The target is an acylphosphatase from Oenococcus.

Target sequence: MSLSKKIKDLLHNQPPKTENQDDPAAAISGDGLVRFHLLFSGRVQQVGFRYEAQQLAITLKLTGWVKNLFNGQVEMEIQGQPEKIESLINQLSTVGWIRIDRVERQQLPVDRQEKQFIVTG

Starting binder sequence: NNNLEEYDTPESRRMLRKLRRLAIRLMDQGVSGEEIVDIATEILNEKYGDDPDMRDYPSDHIGAYIHREEKRRAQ

Backbone model:
Amino acid sequence: MSLSKKIKDLLHNQPPKTENQDDPAAAISGDGLVRFHLLFSGRVQQVGFRYEAQQLAITLKLTGWVKNLFNGQVEMEIQGQPEKIESLINQLSTVGWIRIDRVERQQLPVDRQEKQFIVTG
Amino acid sequence: NNNLEEYDTPESRRMLRKLRRLAIRLMDQGVSGEEIVDIATEILNEKYGDDPDMRDYPSDHIGAYIHREEKRRAQ
Repeated sequence: MSLSKKIKDLLHNQPPKTENQDDPAAAISGDGLVRFHLLFSGRVQQVGFRYEAQQLAITLKLTGWVKNLFNGQVEMEIQGQPEKIESLINQLSTVGWIRIDRVERQQLPVDRQEKQFIVTG
Repeated sequence: NNNLEEYDTPESRRMLRKLRRLAIRLMDQGVSGEEIVDIATEILNEKYGDDPDMRDYPSDHIGAYIHREEKRRAQ
């Protein structure tokens, strides 16, 4: 096994490019805002995920909401600059007891009236 | 906002204080944050069982507290 393959295997783990169904009409570059619906699978409940996401969203000036689902997933809608959304996801994945195994993503229309990021459930 | 207000009760505050004190003592003894989160989760599951509203509020808060405390200690 080559060293290159070993490195690829080590890097495969975090964070995946999501399984997604991006709308080709995504991201109007002019204002830079995007909105996503996200489903997080893994060790994501009872580990501080929603509270940490809210604090990150405040710092990164993202809006939306997050909630626990009965199936063990965390559901989120999140809106703002794309690089800030990716930063939030990456920083959540660095918390040692949060394990994000999969992120399912779908782009949504922007809600320009939304001003906060809240925990709704 | 409603999440915090709905489950911010004298009981949940008391439980959270207990878990925070336990977490600090375990960290002082070198227990990893992940193991402390596991212990706190086990305590909450035993106490509240299948009541996710009473269980999840303190578990979210204690998980975030441990994360902040680990970052503070690493400085």

All structures and outcomes described here are model predictions, and none has been checked by experiment.

The first trial introduces A64R into the binder's fourth helix, and predicted affinity decreases. The substitution replaces a methyl group with a long, positively charged side chain. Neither the starting design nor the variant can be placed reliably on the target, so no contact accounts for the decline. The starting design remains the current lead.

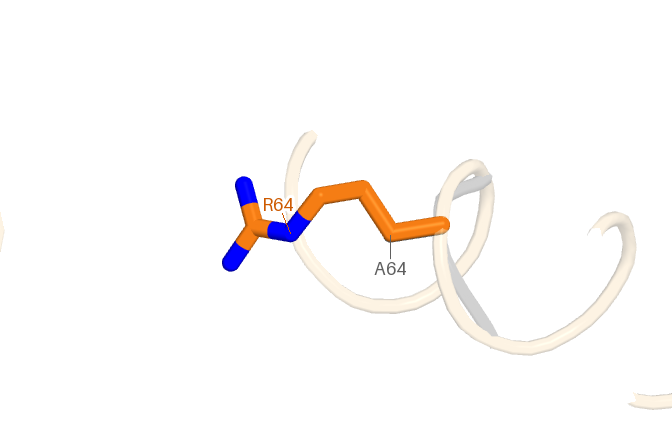
A64R, with no target residue near enough to draw; close-ups show the old side chain in gray, the new one in orange and target residues in blue. These views use one predicted model apiece and draw its polar contacts as dashes; the description keeps to bonds found in a majority of the models.

With D60S, in the same helix, the binder is predicted to bind more weakly. Serine is shorter than aspartate and lacks its negative charge, but the binding mode is still uncertain and the loss cannot be traced to a target partner. Asp60 is retained.

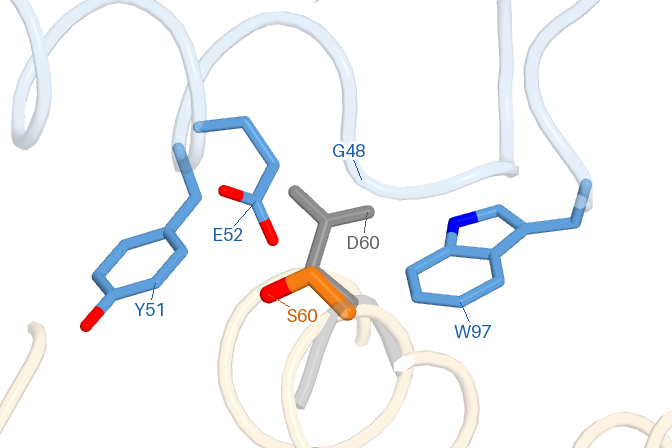
D60S, with target Gly48, Tyr51, Glu52 and Trp97.

The neighboring substitution H61W leaves the score essentially unchanged. The larger aromatic ring does not settle the binder into a defined position, and His61 stays.

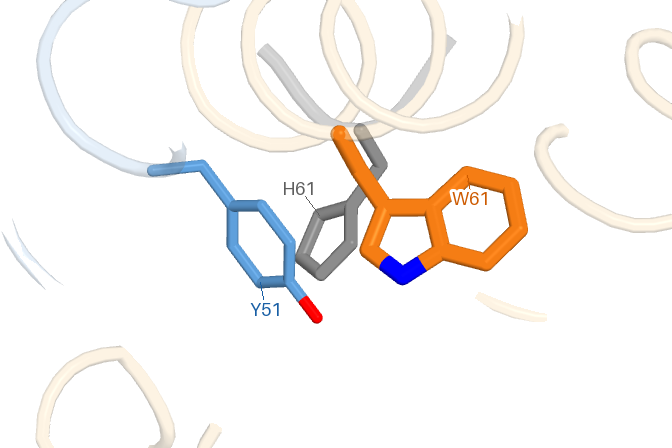
H61W, with target Tyr51.

E34L, in the third helix, also makes little difference to predicted affinity. Exchanging an acid for a hydrophobic side chain leaves the arrangement of the two proteins unresolved, and the substitution is not kept.

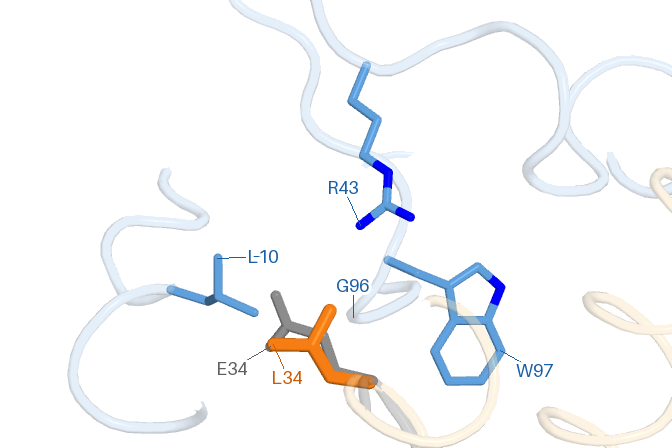
E34L, with target Leu10, Arg43, Gly96 and Trp97.

The next trial tests S59D, which is inferior by the score. It adds a negative charge to the fourth helix, directly beside binder Asp60. Without a dependable model of either complex the cause remains open, and the starting design is still the current lead.

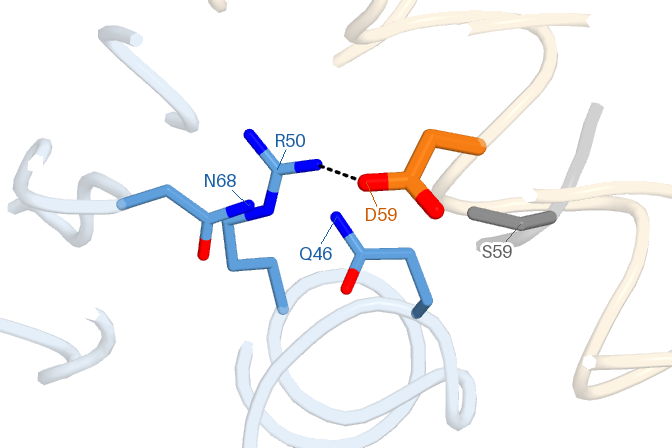
S59D, with target Gln46, Arg50 and Asn68.

On substitution of G63A, the modelled interface improves. The binder now takes up a well-defined position, with the new methyl group in its fourth helix resting against target Val47. Alanine favors helical structure more than glycine does, so the gain may reflect both a steadier helix and a small hydrophobic contact. This variant becomes the current lead.

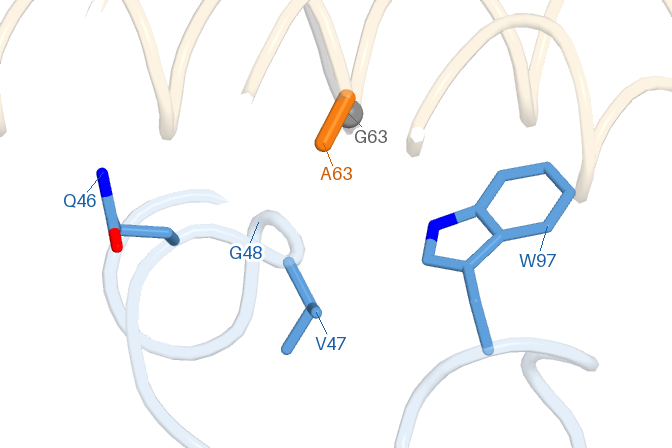
G63A, with target Gln46, Val47, Gly48 and Trp97.

Adding S59A increases predicted affinity. Serine and alanine both lie against target Gln46, so the hydroxyl appears dispensable. Elsewhere, binder Asp56 gains a hydrogen bond to target Gln46 and the backbone of Ala63 gains one to target Trp97, while binder Asn3 loses contact with target Thr120. Together with the aspartate result, this suggests that position 59 suits a small, nonpolar, helix-forming residue. S59A is carried forward.

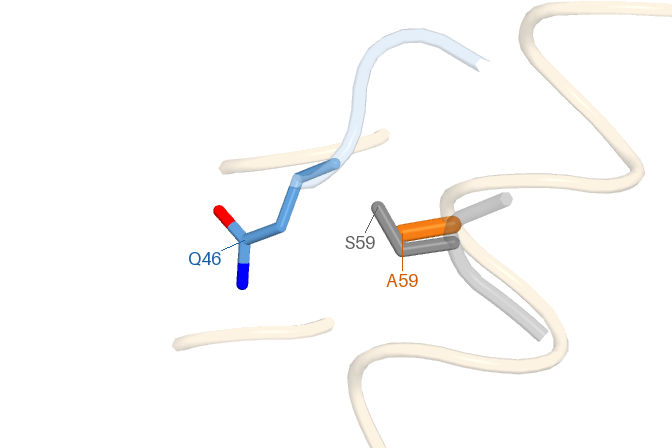
S59A, with target Gln46.

The D56N variant is predicted to bind more weakly than the current lead. Asp56, in the fourth helix, forms hydrogen bonds with target Gln46 and Asn68, whereas asparagine keeps only the first. The bond between the binder's Ala63 backbone and target Trp97 also disappears. A carboxylate, with two accepting oxygens, probably engages the two target residues better than a neutral amide of similar size. Asp56 is retained.

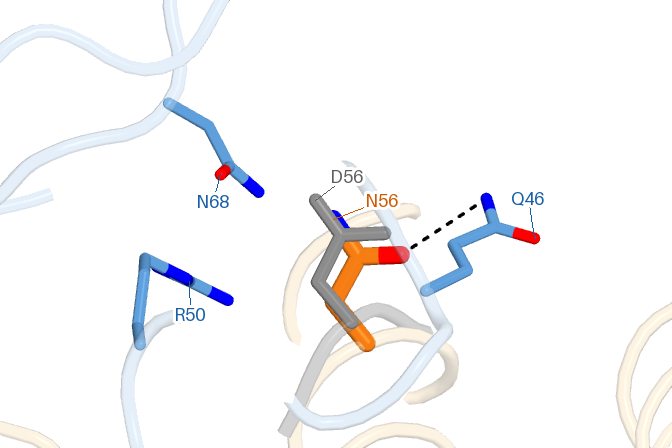
D56N, with target Gln46, Arg50 and Asn68.

In the first helix, L4F proves superior by the score. Leucine contacts only target Val119, while phenylalanine also reaches Arg50 and Tyr51. Binder Asn3 regains its contact with target Thr120 and forms a hydrogen bond to that residue's backbone. The broad, nonpolar ring appears to fill the space among the three target side chains more completely, and L4F joins the current lead.

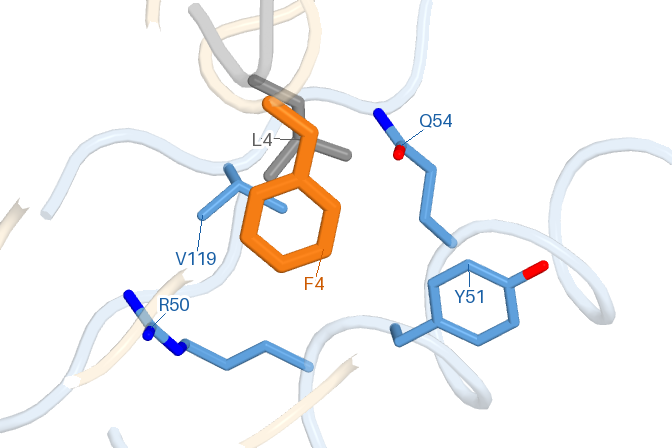
L4F, with target Arg50, Tyr51, Gln54 and Val119.

With V37T, in the third helix, the modelled interface deteriorates. Threonine preserves valine's contact with target Trp97 and adds a hydrogen bond to it, and binder Asp60 gains contacts with target Arg50 and the Gln46 backbone. However, three hydrogen bonds are lost: binder Asn2 to target Gln54, Asn3 to the Thr120 backbone, and the Ala63 backbone to Trp97. The new polar contact apparently does not repay these losses and the removal of a methyl group beside the indole ring. Val37 stays.

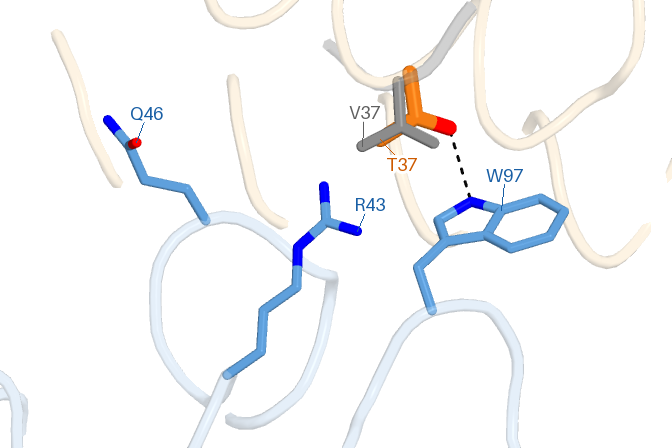
V37T, with target Arg43, Gln46 and Trp97.

D60T causes a large decrease in predicted affinity. In the current lead, Asp60 sits against target Gly48, accepts a hydrogen bond from its backbone and forms a salt bridge with target Arg50. With threonine, the binder no longer has a credible position on the target. Both serine and threonine have fared worse than aspartate here, which suggests that a hydroxyl cannot stand in for the charged carboxylate. The substitution is discarded.

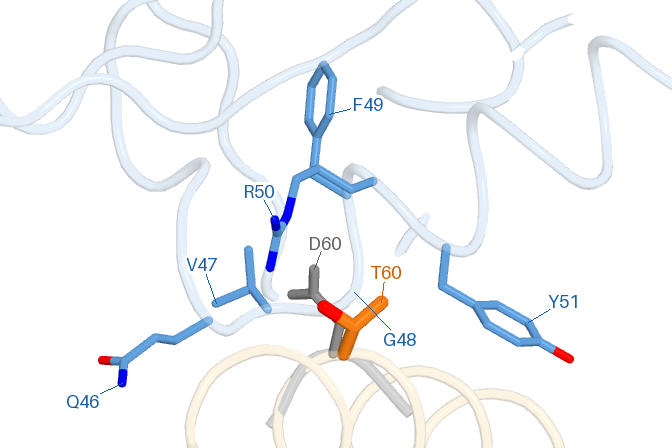
D60T, with target Gln46, Val47, Gly48, Phe49, Arg50 and Tyr51.

At the binder's N-terminus, N1M gives a large increase in predicted affinity. Asparagine only grazes target Gln116 and Ile118, and methionine makes similarly faint contact with Ile118, Val119 and Thr120. Binder Asn3 gains contact with target Gly121, Thr41 meets Gln46, and Asp60 forms a hydrogen bond to the Gln46 backbone. Meanwhile, the hydrogen bonds from binder Asn2 to target Gln54 and from Asn3 to the Thr120 backbone are lost. These shifts do not clearly explain so large a gain. The variant becomes the current lead.

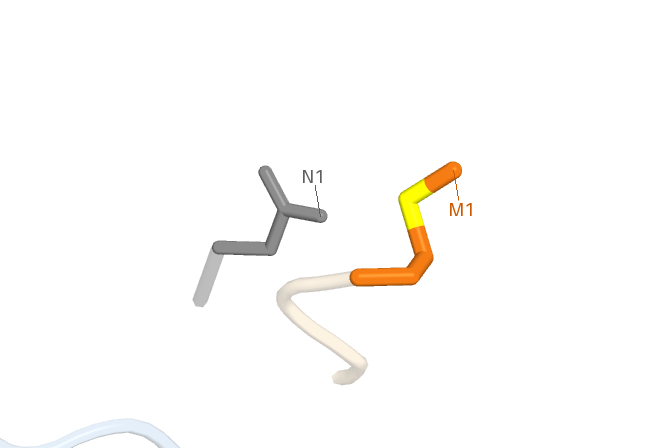
N1M, with no target residue near enough to draw.

The trial of A64L yields a binder that is far inferior by the score. Alanine lies against target Tyr51, and leucine touches Gly48 as well. Although binder His67 gains contact with target Gly96, Arg68 loses its salt bridge with target Glu52, and both the Asp56 backbone hydrogen bond and the Asp60 packing contact with target Arg50 disappear. A bulky side chain probably keeps the fourth helix from seating closely, an interpretation also consistent with the arginine result. Ala64 is retained.

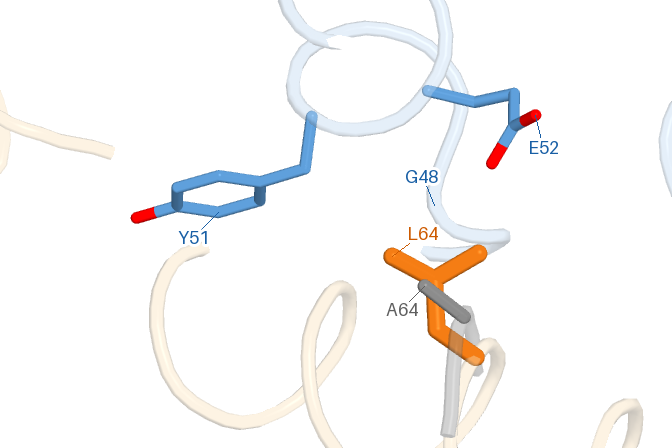
A64L, with target Gly48, Tyr51 and Glu52.

When F4Y adds a hydroxyl to the ring at position 4, predicted affinity decreases. Tyrosine keeps the contacts with target Arg50, Tyr51 and Val119 and forms a hydrogen bond to the Tyr51 backbone. Binder Asp60, however, loses its hydrogen bonds to the backbone of target Gln46 and Val47. Accommodating the hydroxyl may shift the binder at the expense of this network. Phe4 stays.

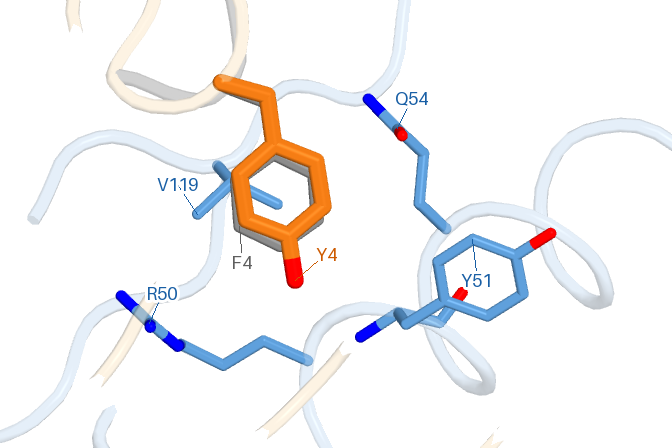
F4Y, with target Arg50, Tyr51, Gln54 and Val119.

Y57F, in the fourth helix, is predicted to bind far more weakly. Tyrosine only brushes target Arg50, whereas phenylalanine settles against both Arg50 and Val119. At the same time, binder Asn3 loses its backbone pairing with target Val119 and its contact with Gly121, and Asp56 loses its hydrogen bond to target Asn68. The repositioned ring may disturb the binder's N-terminal segment, although no target contact reveals a direct role for the hydroxyl. Tyr57 is retained.

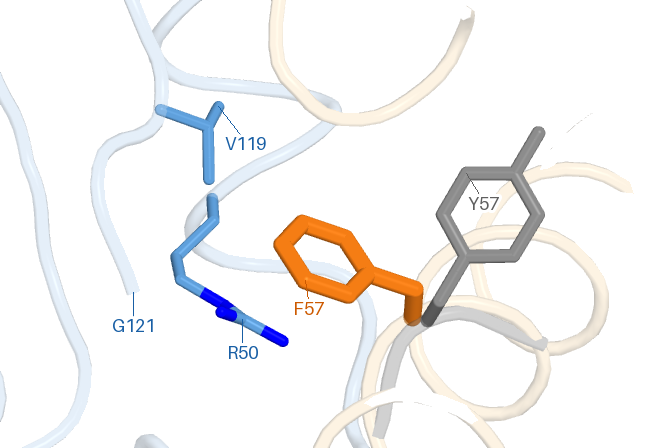
Y57F, with target Arg50, Val119 and Gly121.

With D38E, in the third helix, the modelled interface is about as good as before. Aspartate forms a salt bridge with target Arg43, which the longer glutamate scarcely contacts. Binder His67 gains contact with target Gly96, while Thr41 loses Gln46 and Glu70 loses Trp97. The neutral outcome suggests that this salt bridge is not essential, and the current lead is unchanged.

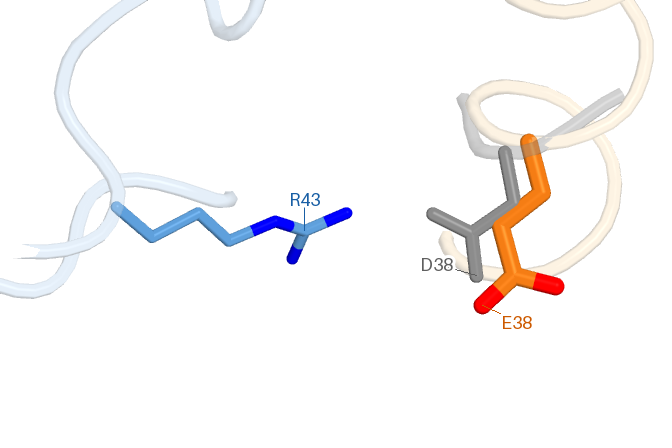
D38E, with target Arg43.

The best design overall combines N1M+L4F+S59A+G63A. It is far superior to the starting design by the score, and its interface is predicted with confidence.

Final binder sequence: MNNFEEYDTPESRRMLRKLRRLAIRLMDQGVSGEEIVDIATEILNEKYGDDPDMRDYPADHIAAYIHREEKRRAQ

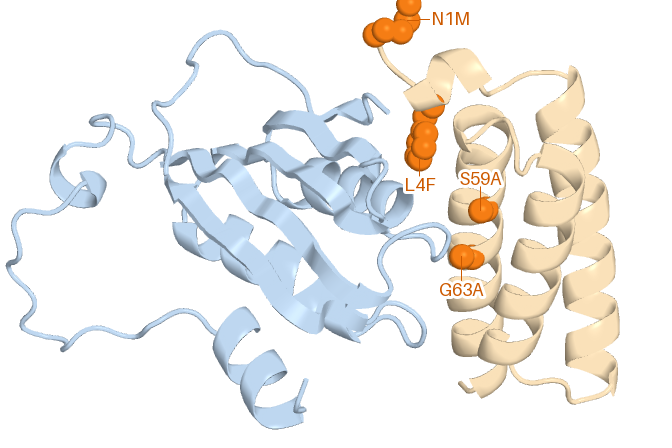
The final complex, with the target in pale blue, the binder in pale orange and side chains that differ from the start as orange spheres.

For this target, the predictions favor a helix seated closely against the segment from Gln46 to Glu52. Binder Asp60 appears central, forming hydrogen bonds to the backbone of target Gln46, Val47 and Gly48 and a salt bridge with Arg50, while Asp56 links target Gln46 and Asn68. Both positions favor aspartate over the neutral replacements tested. Alanine is preferred at binder positions 59, 63 and 64, which face target Gln46, Val47 and Tyr51, respectively.

Two patches flank this core. At one, binder Phe4 supplies a nonpolar aromatic ring to target Arg50, Tyr51 and Val119, and the Asn3 backbone pairs with Val119; methionine is favored at position 1 for reasons that remain unclear. At the other, target Trp97 is surrounded by binder Glu34, Val37, Ile66, His67 and Glu70, with nonpolar valine preferred to threonine at 37. Salt bridges from binder Glu34 and Asp38 to target Arg43, and from Arg68 to Glu52, add to the interface, though no trial shows them to be required.

The predictions argue against bulk at binder position 64, an acid at 59, loss of the carboxylate at 56 or 60, a hydroxyl at 4 or 37, and removal of the Tyr57 hydroxyl. They do not reward an extra local contact when it comes at the cost of hydrogen bonds elsewhere in this interface's core.